# Supplementary Note: Side-Chain Changes in a Nanobody Against a RelE/ParE Family Toxin

## Phe29 and the surface around it

Phe29 of the target is the landmark of this site: an aromatic side chain on a helix, touched by several parts of the binder at once. The target is a type II toxin-antitoxin system toxin of the RelE/ParE family, from Myroides; such toxins are normally held in check by a partner antitoxin. The binder is a nanobody, numbered here sequentially along the chain. Both the structures and the outcomes described below are computer predictions, and no experiment has checked them.

Target sequence: MNYTKNMTYNIVILPSAIHDLDAIFEYYFLISKRILNSFKKEFDKTLKVLKSNPFFQIRYNDIRAISIKKFPYVIFFRVDPYKQMIHIVAVFNTSQNSDKYPV

Starting nanobody: QVQLQESGGGLVQAGDSLRLSCAASGRTISSFTMGWFRQAPGKEREFVAGINSRTGITHYADFVKGRFTISRDNVKNTVYLQMNSLKPEDTAVYYCAALRIRASGGYIIPDSYWGQGTQVTVSS

Backbone model:
């Protein structure tokens, strides 16, 4: 059975990623409301890209990554093509030590 | 809805201490990040101190670190800013703010709330 490029994927943000995002939103909230809103906008745009084409290069252990435009963060995710699901596993600052990346 | 009300401001002399309070109503603060911000006339609002109510982790702006302490009382639903060794440059309206995020259907919703502010004036 061949997949088509027009199929879309559903996103689930896992608890590990929610905890990462809580810390990020806290950080930008303490800087300025304007920057917080900009991060939210770019985060949402990035998820929209994933919904239409999630097949970015695998980095390790079936985990893929996509950078958030304008911000120094990377979203780590897994794809289940049979269920058409994307699981967001982490959101890390690009300067973080790689030994803290998800497994 | 969360309503935030600051109190404890006033006129003091350089070197004095003040304790600001931020009483929250409508919801408990236990799942929020709480913060104090300040705005002097003609200046932009700036961060002073913050506390994540879930983790207890605190953050301070460089200019106030060591002189100010943020704390919370989840039972009284109140956040405090203890300000010691006050300087004339600390003169500003001080605002309390709250943030939480919620996850819903594959996206994140930030909720934020702000108080009306309390005046702190430090004379030399």

In the starting model, Phe37, Ala97 and Leu99 of the binder rested against target Phe29, and Leu99 also met Phe25. Ile101 lay over Leu21, Asp22 and Phe25, while Ile108 reached Ile13, Leu21, Phe25 and Phe43. A polar group surrounded this greasy patch: Thr33, Asn52 and His59 hydrogen-bonded to Glu26, and Arg54 formed a salt bridge with Asp22. Each step below altered several residues of the current template, and a variant replaced the template only when it came out ahead in the prediction.

## The helix from Leu21 to Leu30

The first step put serine in place of Thr33, serine in place of Arg54 and isoleucine in place of Leu99. Thr33 had bonded to Glu26, Arg54 had paired with Asp22, and Leu99 had covered Phe25 and Phe29. Predicted binding was weaker, and the starting design remained the template. Ser33 still touched Glu26 but lost its hydrogen bond, Ser54 only grazed His19, and Ile99 kept Phe29 but not Phe25. Fewer side-chain contacts with the helix may account for the result.

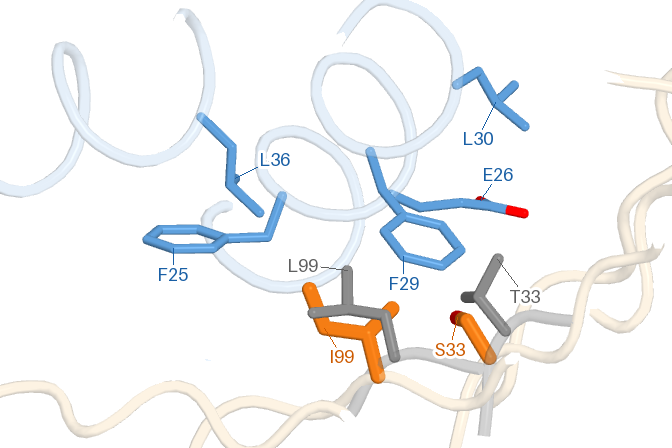
Close-up of isoleucine in place of Leu99 and serine in place of Thr33, with the old side chains in gray, the new ones in orange and target residues, including Phe25, Glu26 and Phe29, in blue. Here and below, any dashes link polar atoms that lie close in one sampled model; the text goes by what most predictions agree on, which may be fewer bonds.

The second step placed leucine at Ile101, valine at Ile108 and valine at Ser112, a residue that had just brushed Phe29. The variant came out far ahead in the prediction and became the new template. Leu101 held the same three target residues as before. Val108 gave up Ile13 but kept Leu21, Phe25, Phe43 and its backbone hydrogen bond to Lys40. Val112 now lay firmly against Phe29. A nonpolar side chain there plausibly suits the aromatic ring better than serine, though the three changes were not separated.

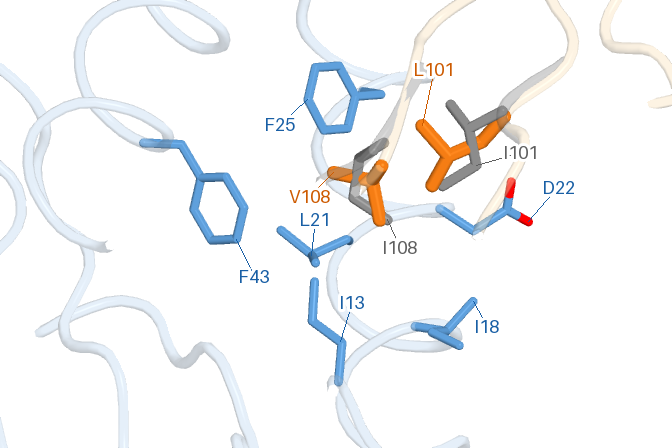
Close-up of valine in place of Ile108 and leucine in place of Ile101, near target residues Ile13, Leu21, Phe25 and Phe43.

Next came threonine in place of Gly50, tyrosine in place of Leu99 and lysine in place of Leu101. Gly50 had sat at the edge of Leu30; the two leucines had covered Phe25, with Leu99 also on Glu26 and Phe29, and Leu101 on Leu21 and Asp22. Predicted binding was far weaker, and the template stood. The model no longer placed the binder dependably, so no new contacts can be read. One possible cause is the charge that lysine brought to a largely nonpolar pocket.

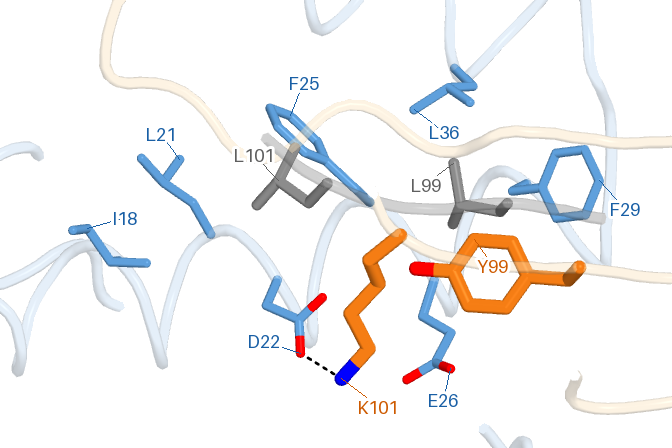
Close-up of tyrosine in place of Leu99 and lysine in place of Leu101, near target residues Leu21, Asp22, Phe25 and Phe29.

The fourth step combined glutamine in place of Thr33, valine in place of Ala98, valine in place of Leu101 and histidine in place of Pro110. Thr33 had bonded to Glu26, Ala98 had skimmed Phe29, Leu101 had covered Leu21, Asp22 and Phe25, and Pro110 had rested on Phe25, Leu36 and Lys40. This variant fell far behind in the prediction and was dropped. Its binding position was again uncertain, and nothing in the model shows which of the four changes was responsible.

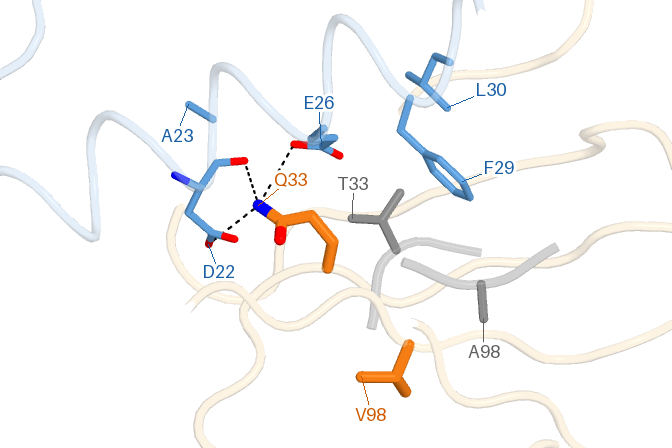
Close-up of glutamine in place of Thr33 and valine in place of Ala98, near target residues Glu26, Phe29 and Leu30.

## The third loop along the Ile11 to Ile13 strand

The fifth step returned position 101 to isoleucine and put serine in place of Ala103, serine in place of Gly106 and threonine in place of Ile109. Ala103 had touched Ile18, Gly106 had paired backbone to backbone with Ile11, and Ile109 had no steady target contact. Predicted binding was stronger, and this variant became the template. Ile101 kept Asp22 and Phe25 but left Leu21, Ser103 stayed on Ile18, and Ser106 lost its backbone pairing. Meanwhile Val108 gained Ile13 and Ile18 while giving up Phe43, and Val112 reached Lys33. The fuller nonpolar contact of Val108 may have helped, but no single change can be credited.

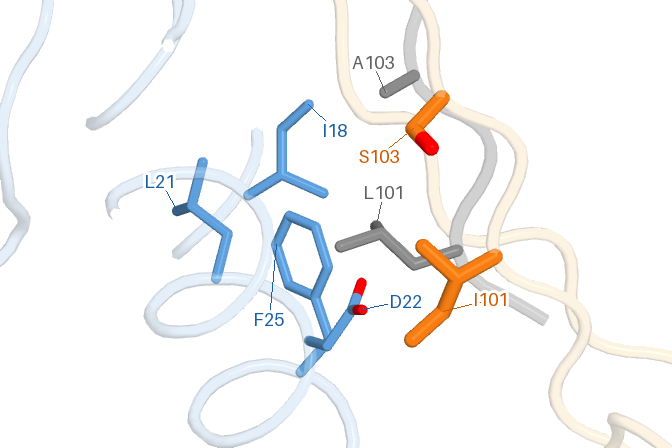
Close-up of isoleucine in place of Leu101 and serine in place of Ala103, near target residues Ile18, Leu21, Asp22 and Phe25.

Arginine in place of Leu99, valine in place of Ile101 and arginine in place of Pro110 followed. Leu99 had covered Phe25, Glu26 and Phe29; Ile101 had met Asp22 and Phe25; Pro110 had touched Phe25, Leu36 and Lys40. The combination was expected to reduce affinity greatly, so the template was retained. The model gave no reliable arrangement of the two chains. Arginine at 110 would put positive charge near Lys40, which is a likely source of trouble.

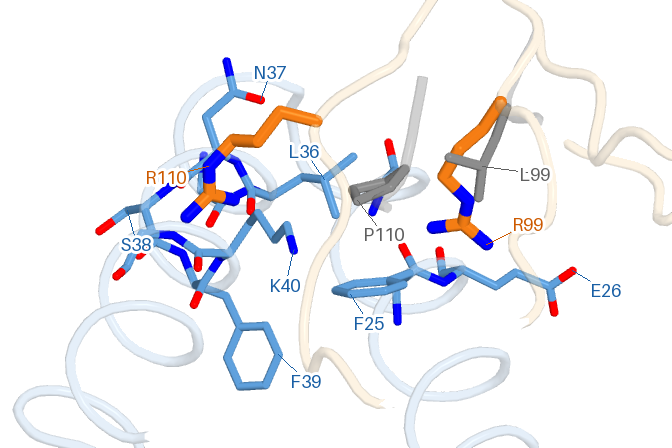
Close-up of arginine in place of Leu99 and arginine in place of Pro110, the variant laid onto the earlier design's pose, near target residues Phe25, Phe29, Leu36 and Lys40.

Another variant carried arginine in place of Gly35, lysine in place of His59, serine in place of Gly105 and phenylalanine in place of Tyr107. Gly35 had only neared Phe29, His59 had rested on Leu30, Gly105 had paired through its backbone with Ile13, and Tyr107 had skimmed Ile13. Predicted binding was far weaker, and the template held. Arg35 did form a salt bridge with Glu26 and touched Phe29 and Leu30, while Ser105 kept the backbone pairing. But Lys59 lost Leu30, and Asn52 lost its hydrogen bond to Glu26. The new charge pair perhaps came at the expense of contacts already in place.

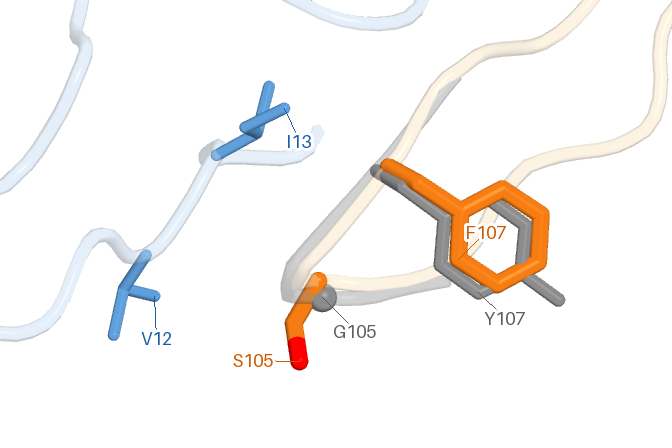
Close-up of serine in place of Gly105 and phenylalanine in place of Tyr107, near target residues Val12 and Ile13.

The eighth step tried tyrosine in place of Ile101, leucine in place of Gly105, aspartate in place of Ser106 and serine in place of Thr109. Ile101 had covered Asp22 and Phe25, Gly105 had paired with Ile13, Ser106 had grazed Ile11 and Ile13, and Thr109 had neared Lys40. The result was far behind the template, which did not change. Tyr101 lost Phe25, Leu105 lost the backbone pairing, and Val108 lost both Ile18 and its backbone bond to Lys40. The bulk of leucine probably fits poorly where glycine had run close to the strand.

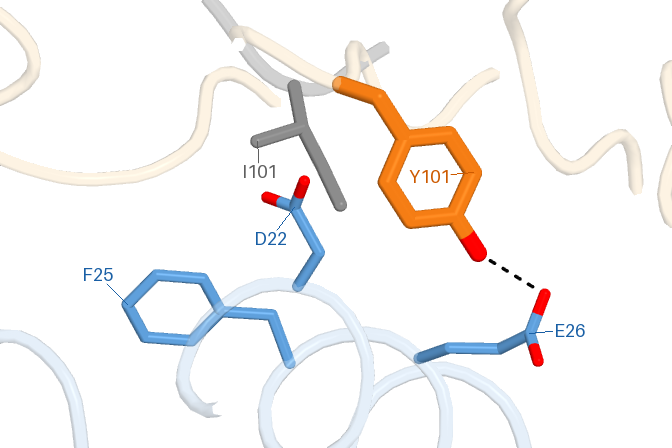
Close-up of tyrosine in place of Ile101, near target residues Asp22, Phe25 and Glu26.

## Lys33, Lys40 and the end of the third loop

Glycine in place of Ser31, glycine in place of Ser106, leucine in place of Thr109 and aspartate in place of Val112 were tested together. Ser31 had no steady contact, Ser106 and Thr109 had only light ones, and Val112 had covered Phe29 and Lys33. Predicted binding was far weaker, and the template was kept. Asp112 formed salt bridges with Lys33 and Lys40, and Leu109 met Lys40, Phe43 and Asp44. Against that, position 112 left Phe29, Val108 left Ile18 and Phe25, and Gly105 lost its pairing with Ile13. The added charge pairs apparently did not repay the lost nonpolar contact.

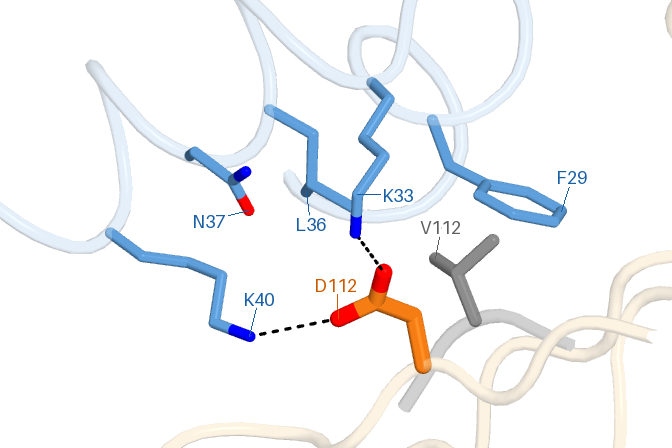
Close-up of aspartate in place of Val112, near target residues Phe29, Lys33, Leu36 and Lys40.

The tenth step brought glutamate in place of Gly105, threonine in place of Val108 and proline in place of Val112. Gly105 had paired with Ile13, Val108 had filled the space between Ile13, Ile18, Leu21 and Phe25, and Val112 had lain on Phe29 and Lys33. The variant came out far behind, leaving the template as it was. Thr108 had no steady target contact, Glu105 lost the backbone pairing, and Pro112 touched Phe29 and Leu36. Threonine, similar in size to valine but more polar, seems a poor match for that nonpolar pocket.

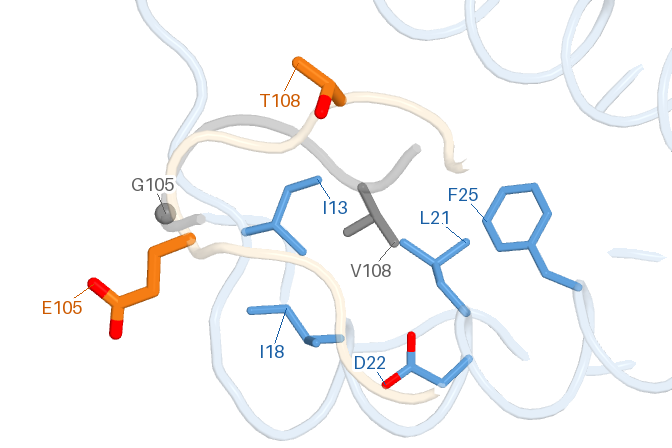
Close-up of threonine in place of Val108 and glutamate in place of Gly105, near target residues Ile13, Ile18, Leu21 and Phe25.

Alanine in place of Gly35, glycine in place of Ser104 and aspartate in place of Pro110 came next. Gly35 had approached Phe29, Ser104 had grazed Ile13 and Ile18, and Pro110 had covered Phe25, Leu36 and Lys40. The set was expected to reduce affinity greatly and was not carried forward. The binder moved on the target: Asp110 touched nothing steadily, Ile101 left Asp22 and Phe25, and the Gly105 pairing was lost. Ala35 did settle on Phe29, and Asp111 formed a salt bridge with Lys40. Placing an acid where proline had met Phe25 and Leu36 may have favored the shift.

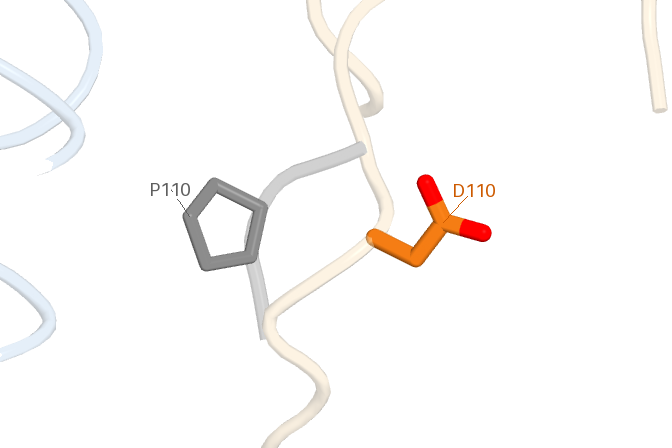
Close-up of aspartate in place of Pro110, with the old binder laid onto the new pose and no target residue close enough to be drawn.

The following variant had serine in place of Ala97, phenylalanine in place of Ile101, aspartate in place of Gly105 and isoleucine in place of Val108. Ala97 had rested on Phe29; the other three had the contacts already described for the template. It came out behind in the prediction, and the template stayed. Ser97, Phe101 and Asp105 all preserved their predecessors' contacts. Ile108 held Leu21 and Phe25 but lost Ile13, Ile18 and the backbone bond to Lys40, which suggests that the larger side chain sat less well than valine.

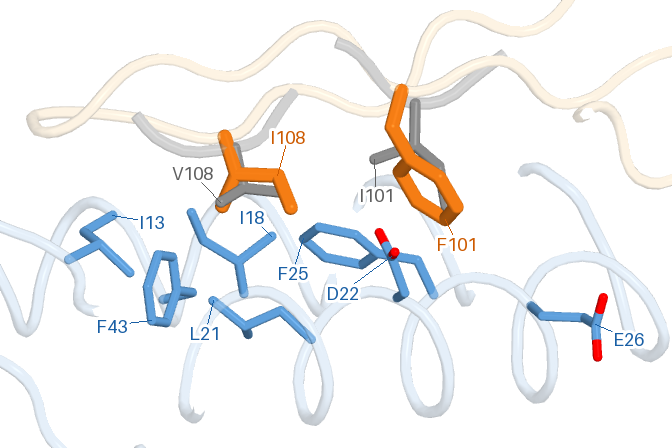
Close-up of isoleucine in place of Val108 and phenylalanine in place of Ile101, near target residues Ile13, Ile18, Leu21 and Phe25.

## Glu26, Leu30 and the first two loops

Three larger side chains were then introduced: phenylalanine in place of Thr33, tryptophan in place of His59 and leucine in place of Ala97. Thr33 had bonded to Glu26 and touched Phe29, His59 had rested on Leu30, and Ala97 had lain on Phe29. Predicted binding was far weaker, and the change was not adopted. The model could not settle on a binding position. Crowding is a reasonable guess, since all three additions were bulky.

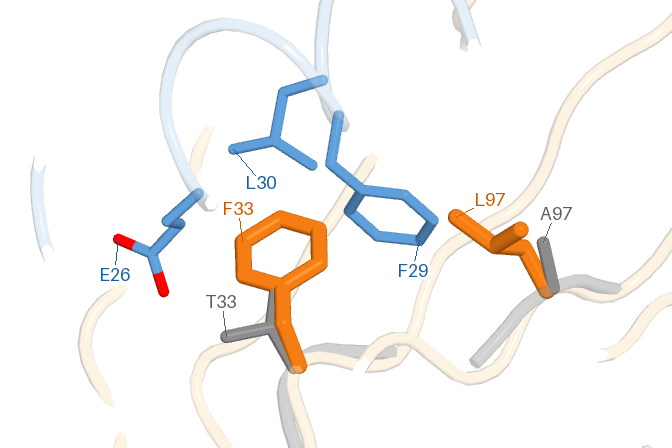
Close-up of phenylalanine in place of Thr33 and leucine in place of Ala97, the variant laid onto the earlier design's pose, near target residues Glu26, Phe29 and Leu30.

Methionine in place of Leu99, tryptophan in place of Ile101 and lysine in place of Thr109 made up the next step. Leu99 had covered Phe25, Glu26 and Phe29, Ile101 had met Asp22 and Phe25, and Thr109 had come near Lys40. This variant too fell far behind the template and was set aside. No trustworthy contacts emerged. Tryptophan is much larger than isoleucine and may not fit beside Phe25, although the other two changes could also have contributed.

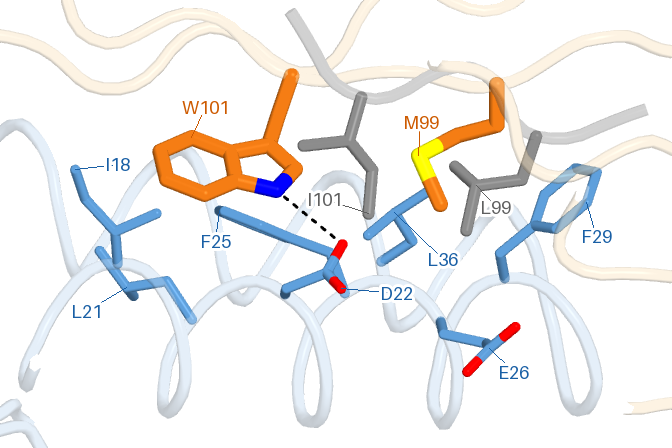
Close-up of tryptophan in place of Ile101 and methionine in place of Leu99, near target residues Leu21, Asp22, Phe25 and Phe29.

The fifteenth step set methionine in place of Thr33, tyrosine in place of Asn52, leucine in place of Ser103 and leucine in place of Pro110. Thr33 and Asn52 had both bonded to Glu26, Ser103 had touched Ile18, and Pro110 had covered Phe25, Leu36 and Lys40. Predicted binding was far weaker, with no change of template. The binder shifted, although Leu110 kept all three contacts and Leu103 added Ile13. Met33 and Tyr52 still touched Glu26, but neither hydrogen-bonded to it. Losing both polar links to that acid is a plausible cause.

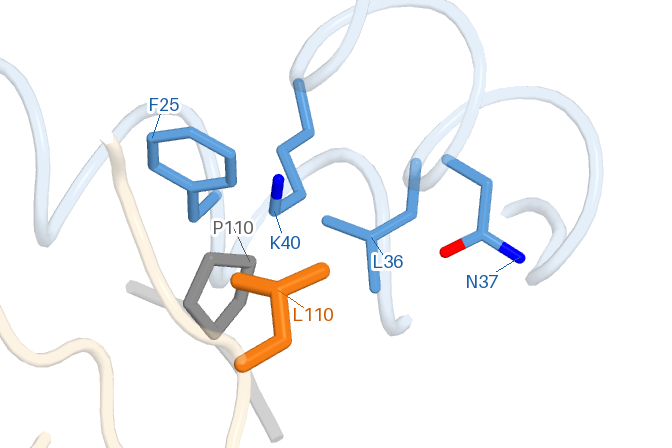
Close-up of leucine in place of Pro110, near target residues Phe25, Leu36 and Lys40.

## The outer edge of the third loop

Phenylalanine in place of Ala98, methionine in place of Ser103 and asparagine in place of Thr109 were combined next. Ala98 had skimmed Phe29, Ser103 had rested on Ile18, and Thr109 had neared Lys40. The variant came out far behind, and the template remained. Phe98 and Met103 made much the same contacts as before, Asn109 met Lys40 more fully, and Arg54 formed a salt bridge with Asp22. Val108 lost Ile18 and Val112 lost Lys33, but these contacts do not explain so large a drop.

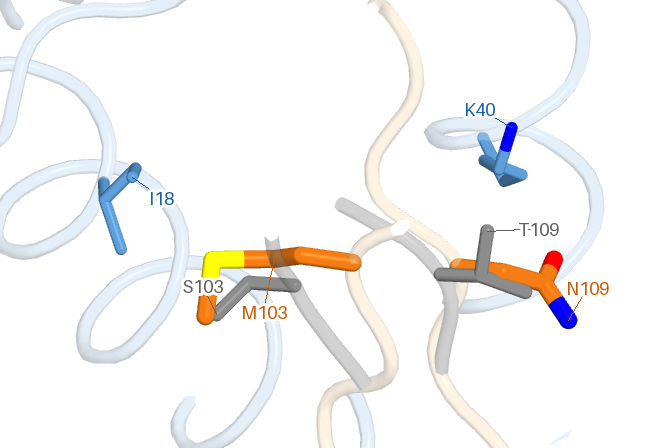
Close-up of asparagine in place of Thr109 and methionine in place of Ser103, near target residues Ile18 and Lys40.

The next step used serine in place of Thr55, asparagine in place of Arg100 and valine in place of Tyr107. Thr55 and Arg100 had no steady target contact, and Tyr107 had only skimmed Ile13. Predicted binding was weaker, and the template was left unchanged. Val107 lay lightly beside Ile13 and Lys40, Ser53 gained a hydrogen bond to Glu26, and Val108 lost Ile18. The contacts offer no clear reason.

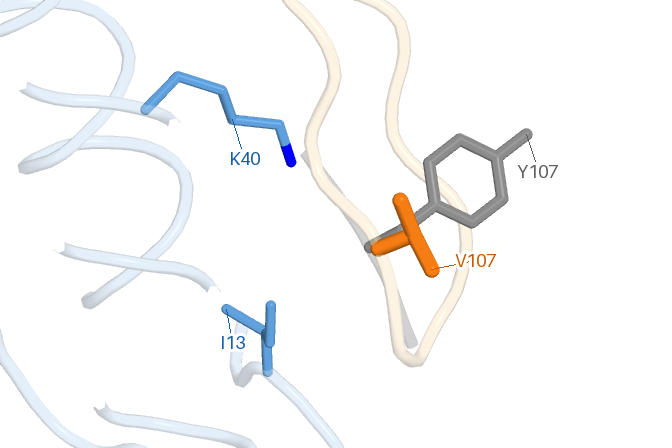
Close-up of valine in place of Tyr107, near target residues Ile13 and Lys40.

The last step placed serine at Asn52, tyrosine at Ala98 and alanine at Pro110. Asn52 had bonded to Glu26, Ala98 had skimmed Phe29, and Pro110 had covered Phe25, Leu36 and Lys40. The variant came out behind and was not kept. Ser52 preserved the bond to Glu26, and Arg54 formed a salt bridge with the same residue. Ala110 gained a backbone hydrogen bond to Lys40 but lost Leu36, while Val108 lost Ile18 and its own backbone bond to Lys40. Alanine's smaller surface may have covered the helix less well than proline.

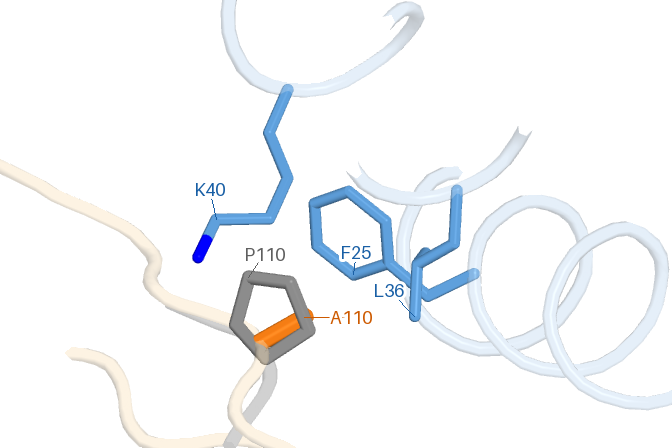
Close-up of alanine in place of Pro110, near target residues Phe25, Leu36 and Lys40.

## The complete complex

The best design overall was therefore the template set at the fifth step. It differs from the starting nanobody by serine in place of Ala103, serine in place of Gly106, valine in place of Ile108, threonine in place of Ile109 and valine in place of Ser112. Its predicted binding is far stronger than that of the start.

Final nanobody: QVQLQESGGGLVQAGDSLRLSCAASGRTISSFTMGWFRQAPGKEREFVAGINSRTGITHYADFVKGRFTISRDNVKNTVYLQMNSLKPEDTAVYYCAALRIRSSGSYVTPDVYWGQGTQVTVSS

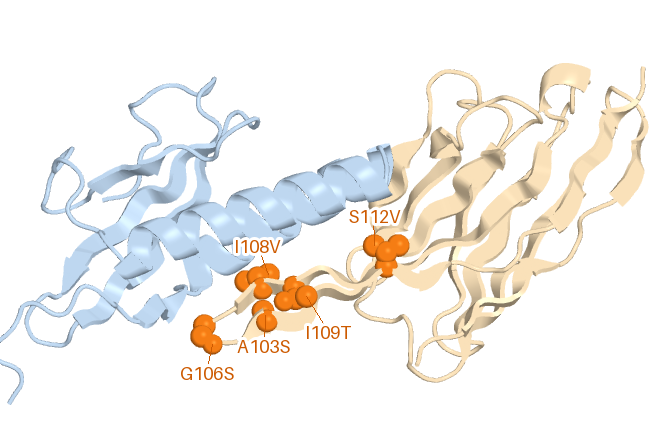
The whole final complex, with the target in pale blue, the binder in pale orange and the side chains that differ from the start shown as orange spheres.

## What this target wants from a binder

The predictions favor a nonpolar core in the third loop, laid over target Phe25 and Phe29. Leucine at 99 was never improved upon by isoleucine, tyrosine, arginine or methionine. Position 101 accepted isoleucine or leucine, while variants with lysine, valine or larger aromatic residues came out behind. Valine at 108 appears to suit the pocket formed by Ile13, Ile18, Leu21 and Phe25 better than isoleucine or threonine. Valine at 112 covers Phe29, and neither aspartate nor proline there came out ahead.

Around that core, small and polar residues have their place. Thr33 and Asn52 supply hydrogen bonds to Glu26, and variants that replaced them lagged, even when serine at 52 kept the bond. Glycine at 105 lies along the strand at Ile13: serine and aspartate preserved the backbone pairing, leucine and glutamate did not, and none of those variants advanced. Proline at 110 outlasted histidine, arginine, aspartate, leucine and alanine.

The predictions advise against charge in the nonpolar core, extra bulk near Glu26 and Leu30, and new salt bridges bought with lost nonpolar contact. Because every step combined several changes, these are leanings for each position, not isolated effects.